An isoleucine on one helix of a bacterial acyl carrier protein sits between a hydrophobic patch and a run of acidic residues, and the nanobody examined here reaches it with two of its loops. Every structure described is a model, and every statement about binding is a prediction drawn from that model rather than a measurement.

The target sequence is: MSVVRLDRGRITLAVKKVVIAESRLTISPDQVADDEPLNGALLSINSLGFVGMLIQLEDQLDVTLNDDLFVGRSFTTVADLVDVIQNHSEIGG

The starting nanobody sequence is: QVQLVESVGGLVQPGDSLRLSCAASGPNLDIRVMAWFRQVPGKEREFVSHIRGSRLIHYADSVEGRFTISRDSAKRTVYLQMNTLAPEDTAAYYCAALARGVYRLIPGGLEFSWGQGTLVTVSS

The two are predicted to dock like this:
Amino acid sequence: MSVVRLDRGRITLAVKKVVIAESRLTISPDQVADDEPLNGALLSINSLGFVGMLIQLEDQLDVTLNDDLFVGRSFTTVADLVDVIQNHSEIGG
Amino acid sequence: QVQLVESVGGLVQPGDSLRLSCAASGPNLDIRVMAWFRQVPGKEREFVSHIRGSRLIHYADSVEGRFTISRDSAKRTVYLQMNTLAPEDTAAYYCAALARGVYRLIPGGLEFSWGQGTLVTVSS
Repeated sequence: MSVVRLDRGRITLAVKKVVIAESRLTISPDQVADDEPLNGALLSINSLGFVGMLIQLEDQLDVTLNDDLFVGRSFTTVADLVDVIQNHSEIGG
Repeated sequence: QVQLVESVGGLVQPGDSLRLSCAASGPNLDIRVMAWFRQVPGKEREFVSHIRGSRLIHYADSVEGRFTISRDSAKRTVYLQMNTLAPEDTAAYYCAALARGVYRLIPGGLEFSWGQGTLVTVSS
């Protein structure tokens, strides 16, 4: 049976594109490490940018992200966000 | 084109509480984020609080512990409960929203829909 779900590579690419755009950078996604801090020397995602970014990810990945995935959690790096999204897509949206 | 209507603000004394509400209407009602901003005359509009869904909440440091944001079950109305008001909270308060399918992506993020603002004055 073919499992139709988002693979990590696709999720990672979408996240990197969105964080680059939100940080007003003109770099390629392959220039962003998976462990790159969401708010540090390269990327600058504040809390409002974060929730706006989730809307963009929902559209790009054609999923709905439940707020419970994010409540009470810290997201330090690109990979942290990718992990949460991957777990949601594996549960079926 | 989400239309936002804030409640009437008010004139209050230091230490008082006030609750603002903002109702959203329009043809596209998948509102994912609602927020409050404020602006003191002569200064830039500043962030106060946002809510995504009903539970993903953040506050500016200056209001955390005193202000509470919430949404109704239909997620069309956002509230801002403002406790322990001080003169520095005097500002025009603006409701803002982001809806899936009707937002505009501009450089630096998404373009919010904005209300017309409502004045809150905390008298000295």

Numbering runs sequentially along each chain and follows no antibody scheme. The isoleucine is the target's I55, flanked by L48, V51 and L54 on the hydrophobic side and by E58 and D59 on the acidic side. Mutations are always in the nanobody, and each mutant is made from, and compared with, the current lead, which at first is the starting design.

R52L/L56K alters two CDR2 residues. R52 lies against the target's V51 and L54, forms a salt bridge with E58 and hydrogen-bonds to the backbone of L65, while L56 rests on the target's V51, F70 and V71. The result is a large predicted loss. The model finds no reliable binding mode, so new contacts cannot be assigned. Leucine cannot make the arginine's polar bonds, and lysine brings a charge to a hydrophobic surface; either could be responsible.

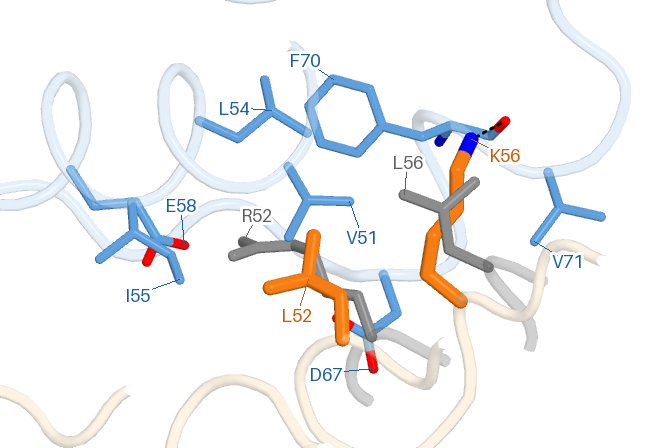
R52L/L56K near the target's V51, L54, E58, F70 and V71, with old side chains in gray, new ones in orange and target residues in blue. Each close-up shows one of several predicted models, with close polar atoms joined by dashes; the text counts only contacts that most of the models share.

I106T changes a CDR3 residue that has no stable contact with the target. The predicted effect is neutral. Threonine makes no lasting contact either, which probably explains the indifference, and the lead is unchanged.

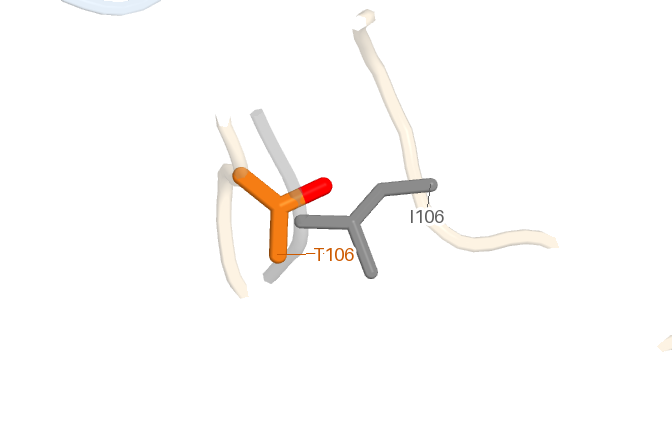
I106T, with no target residue close enough to be drawn.

S54E replaces a CDR2 serine that only grazes the target's D67. Predicted binding stays about the same, and the mutation is not kept. The glutamate is just as peripheral, perhaps too loosely engaged for the like charges to matter.

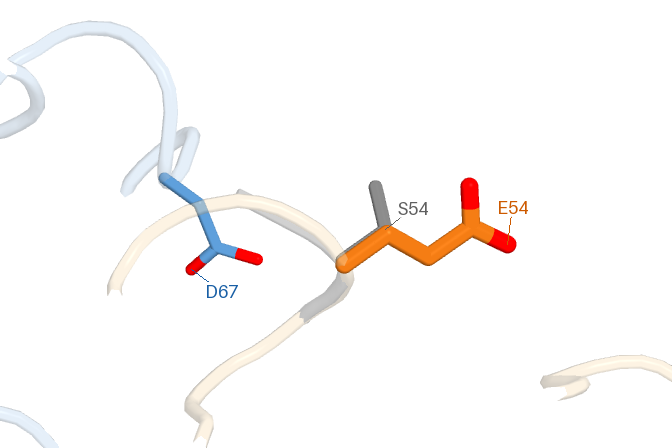
S54E beside the target's D67.

In CDR3, L98N exchanges a leucine that presses against the target's I55. The predicted effect is negative, and the mutant cannot be placed with confidence. A polar amide is presumably a poor substitute for leucine against an aliphatic side chain.

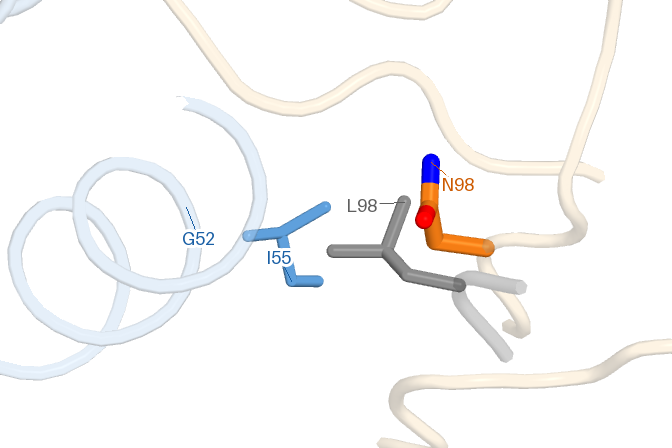
L98N with the target's G52 and I55.

R52S/H58T shortens two CDR2 residues: the arginine that bonds to the target's E58 and L65, and a histidine that touches and hydrogen-bonds to the target's S47. A predicted loss follows, with no dependable model of the complex. The smaller side chains may fall short of their partners, though the two contributions cannot be separated.

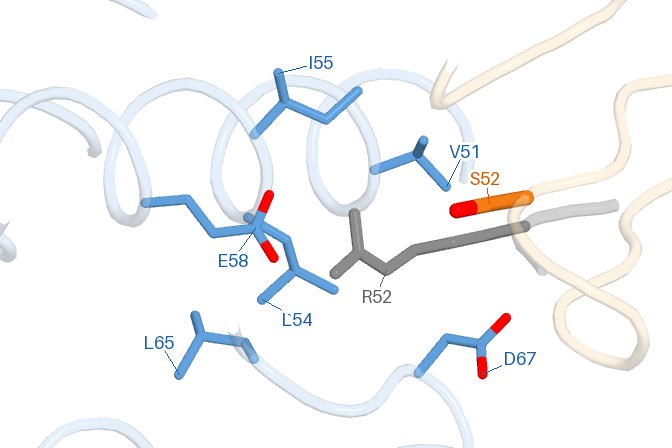
R52S with the target's V51, L54, E58 and L65.

R52Y/S54Y puts tyrosines in place of the same arginine and of the serine at the edge of the target's D67. This brings a large predicted gain, and the mutant becomes the current lead. Y52 keeps the packing on the target's V51 and L54, adds D67, and hydrogen-bonds to both E58 and the backbone of L65. The backbones of the nanobody's Y54 and R55 bond to D67, and its R32 gains contacts with the target's E58 and L65, although L56 leaves V51. Tyrosine plausibly suits position 52 by combining a broad packing surface with a polar tip, but the gain belongs to the pair.

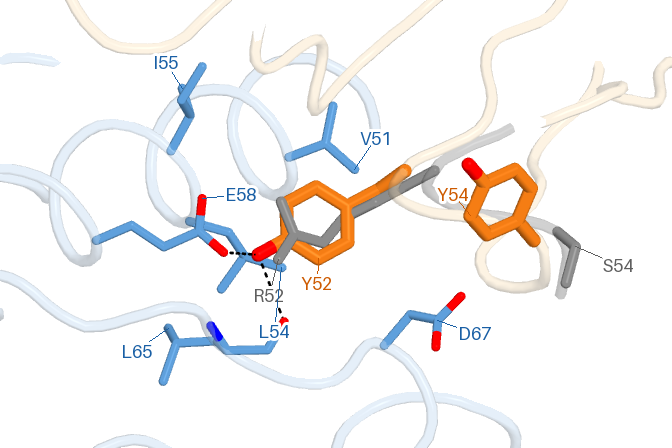
R52Y/S54Y among the target's V51, L54, E58, L65 and D67.

R32Y/R100W substitutes aromatic rings for two arginines that both lie on the target's I55 and E58. R32, in CDR1, pairs with the charge of E58 and bonds to the L65 backbone. R100, in CDR3, forms salt bridges with D59 and D62 and hydrogen bonds with T64 and the backbones of E58 and V63. The predicted effect is strongly negative, and no credible pose emerges. Removing two positive charges from this acidic surface is a likely cause, possibly compounded by the bulk of the rings.

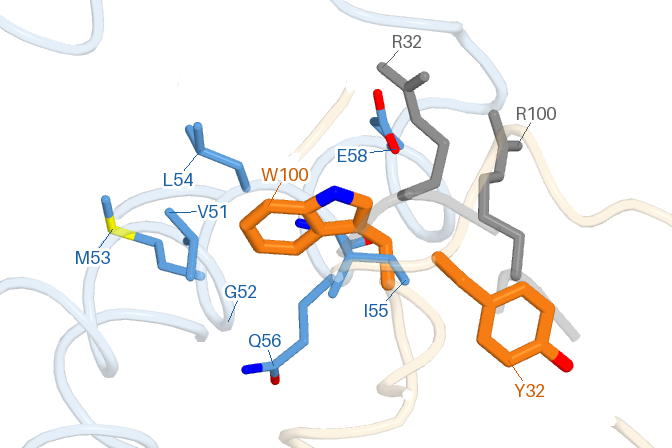
R32Y/R100W laid onto the earlier design's pose, near the target's L54, I55, Q56 and E58.

Y52L/Y54I makes both CDR2 tyrosines aliphatic, the first bonded to the target's E58 and L65, the second to D67. The predicted loss is large. L52 still packs on the target's V51, L54 and D67, and I54 retains the backbone bond to D67, but both hydrogen bonds from position 52 disappear. This suggests that packing alone is insufficient there, although the change at 54 may contribute.

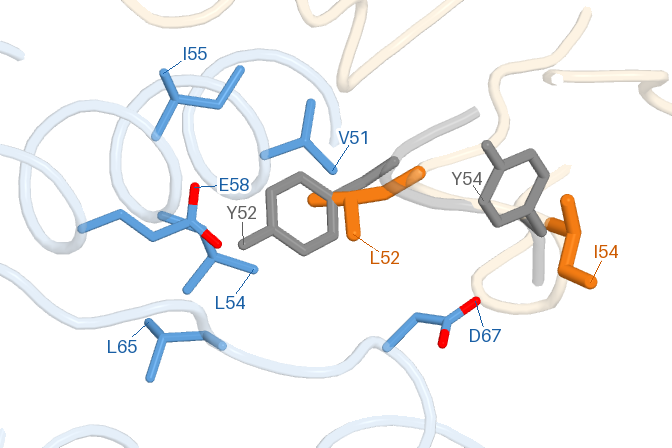
Y52L/Y54I with the target's V51, L54, E58, L65 and D67.

R32N changes only the CDR1 arginine, which touches the target's I55, E58 and L65. Here the predicted effect is negative. Asparagine still meets I55 and hydrogen-bonds to E58, but the salt bridge and the L65 bond are gone, and the nanobody's R100 loses the target's I55 and T64. A neutral hydrogen bond to E58 appears not to replace a charge pair.

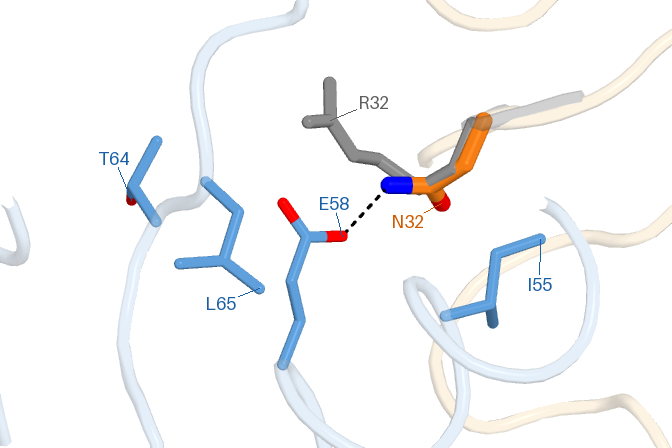
R32N near the target's I55, E58, T64 and L65.

R32F/H50M combines another replacement of that arginine with one in CDR2, where H50 packs on the target's S47, L48 and V51 and bonds to the S47 backbone. The mutant shows a large predicted loss. F32 touches only I55, M50 keeps L48 and V51 but not S47, and the nanobody's R55 loses its salt bridge to the target's D68. Both new side chains preserve hydrophobic contact while giving up polar bonds, which may account for the result.

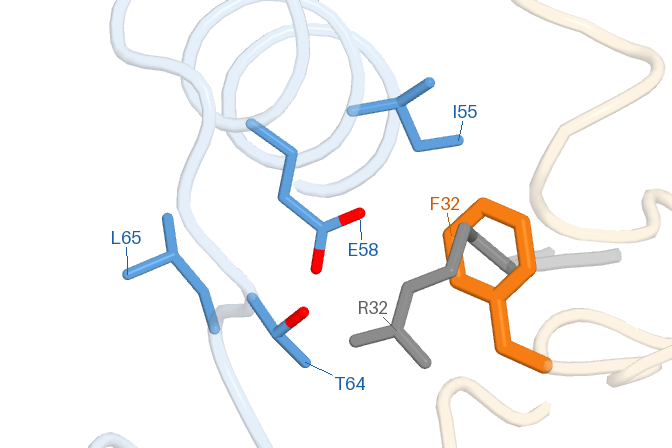
R32F with the target's I55, E58, T64 and L65.

L110P acts on a CDR3 leucine resting against the target's G52 and Q56. The predicted effect is positive, and this mutant takes over as the current lead. Proline packs instead on the target's L48, which the framework residue F37 no longer touches. The nanobody's Y103 trades a hydrogen bond with the target's D59 for one with E22 and settles against G52. Proline restricts the backbone, so it may favor a loop shape that fits this surface.

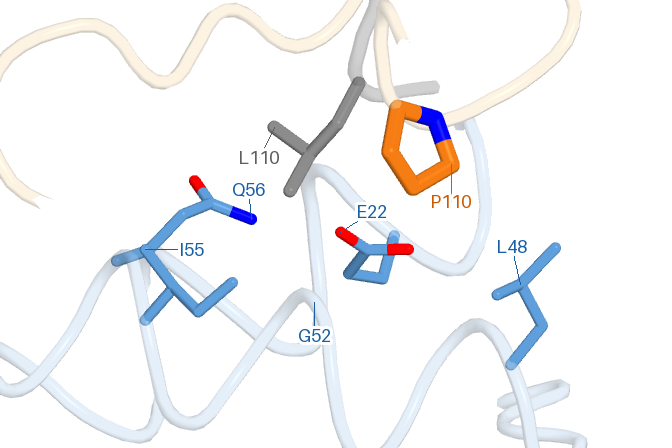
L110P with the target's E22, L48, G52, I55 and Q56.

V33I adds one carbon to a CDR1 valine that contacts the target's V51 and I55. The outcome is a predicted loss. Isoleucine touches the same two residues, and the backbone of the nanobody's I106 even gains a bond to the target's R24. The contacts do not explain the result, though space may be tight.

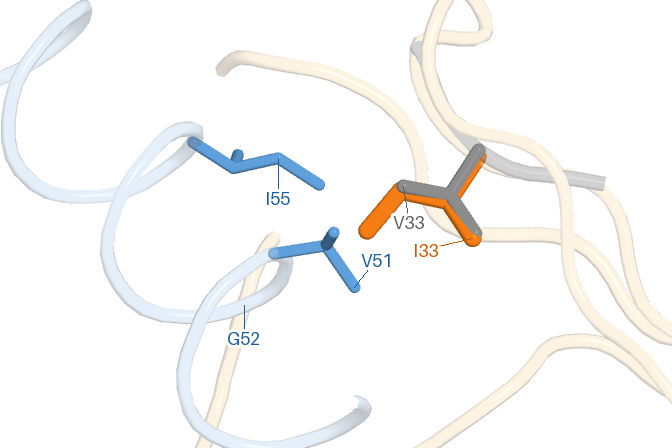
V33I against the target's V51, G52 and I55.

R32K/P107G changes the CDR1 arginine bound to the target's I55, E58 and L65, together with a CDR3 proline that brushes the target's R24. The pair yields a predicted gain and is carried forward as the current lead. K32 retains the I55 contact and the E58 salt bridge without the L65 bond, and the G107 backbone hydrogen-bonds to R24. The nanobody's R100 adds a salt bridge to E58, while its D30 comes unfavorably close to that same acid. Lysine conserves the charge and glycine may free the loop to reach R24, but neither is tested alone.

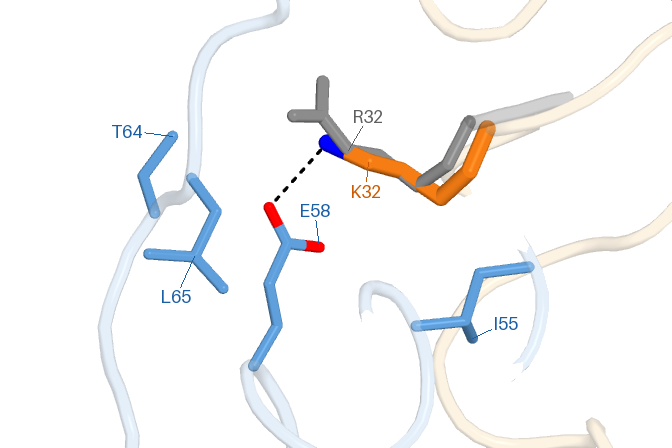
R32K near the target's I55, E58, T64 and L65.

G53A/G101N gives side chains to two glycines. G53, in CDR2, scarcely reaches the target's D67, and G101, in CDR3, bonds through its backbone to the target's D59. For this pair the predicted effect is negative. A53 gains packing on D67, but N101 holds no stable contact. The missing D59 bond may be the cost, or either loop may need a backbone shape that glycine adopts most easily.

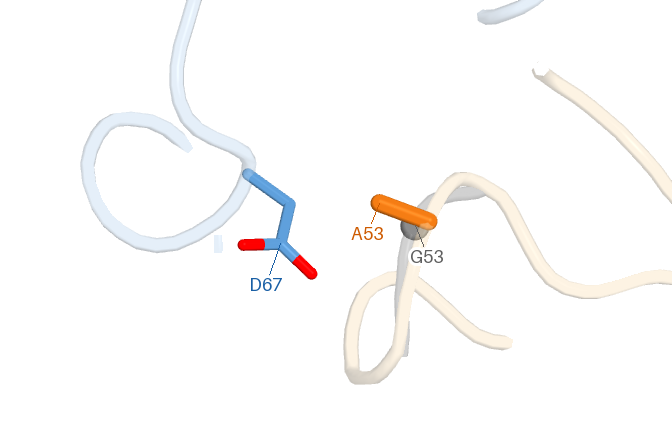
G53A beside the target's D67.

Y103N replaces the CDR3 tyrosine that covers the target's G52, I55 and Q56 and hydrogen-bonds to E22. The model gives a predicted loss. Asparagine keeps none of these contacts, the nanobody's L105 leaves the target's A21, and R100 loses its salt bridge to E58. The ring probably both spans the gap to the target and supports the surrounding loop.

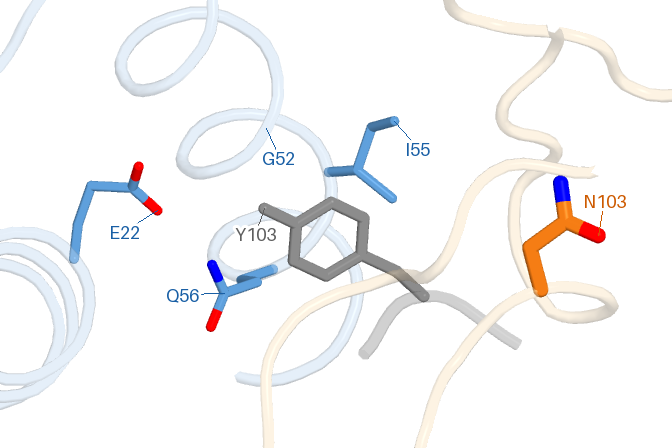
Y103N with the target's E22, G52, I55 and Q56.

L105Y enlarges a CDR3 leucine that lies on the target's A21 and E22. Its predicted effect is negative. Tyrosine keeps both contacts, reaches Q56 and bonds to the E22 backbone, but the nanobody's Y103 loses its bond to E22 and G107 its bond to R24. The larger ring seems to gain contacts at its neighbors' expense.

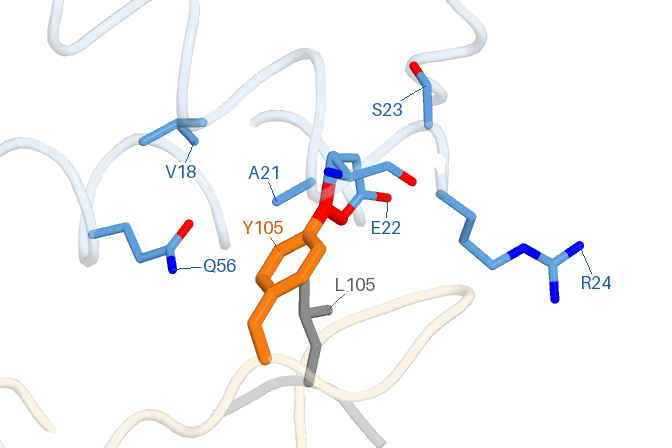
L105Y among the target's A21, E22, R24 and Q56.

The best design overall carries R32K/R52Y/S54Y/P107G/L110P. It shows a large predicted gain over the starting nanobody, and its interface is modelled with confidence.

The final sequence is: QVQLVESVGGLVQPGDSLRLSCAASGPNLDIKVMAWFRQVPGKEREFVSHIYGYRLIHYADSVEGRFTISRDSAKRTVYLQMNTLAPEDTAAYYCAALARGVYRLIGGGPEFSWGQGTLVTVSS

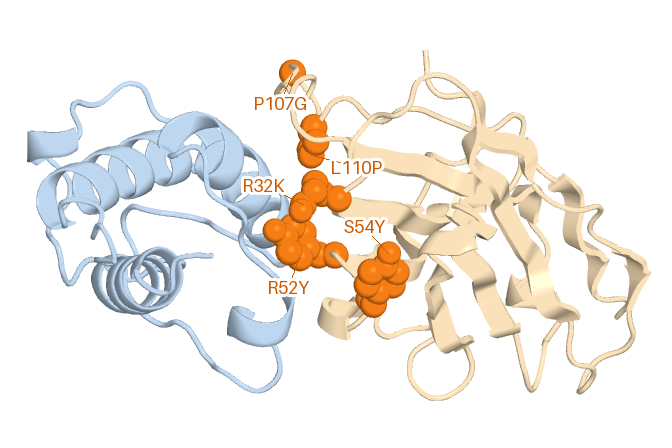
The whole final complex, with the target in pale blue, the nanobody in pale orange and the side chains that differ from the start as orange spheres.

The predictions favor a binder that covers the target's hydrophobic patch and meets the neighboring acids with positive charges and hydrogen bonds. On the nanobody, L98 and Y103 cover the target's I55, V33 and H50 meet V51, L56 lies on F70 and V71, and P110 and F112 rest on L48. Position 32 does best with a positive side chain facing the target's E58, with R100 engaging E58, D59 and D62 alongside it. Position 52 appears to need both packing and a polar tip that reaches the target's E58 and L65, as tyrosine provides in the company of Y54. Glycines at 101 and 107 make backbone bonds to the target's D59 and R24, while the exchanges I106T and S54E matter little.

The predictions disfavor neutral residues at 32, small polar replacements at 98 and 103, and extra bulk at 33 and 105. Mutants that give up polar bonds to the target's E58 and keep only hydrophobic packing in their place fare especially poorly, and an added contact is no assurance of a predicted gain when it displaces others.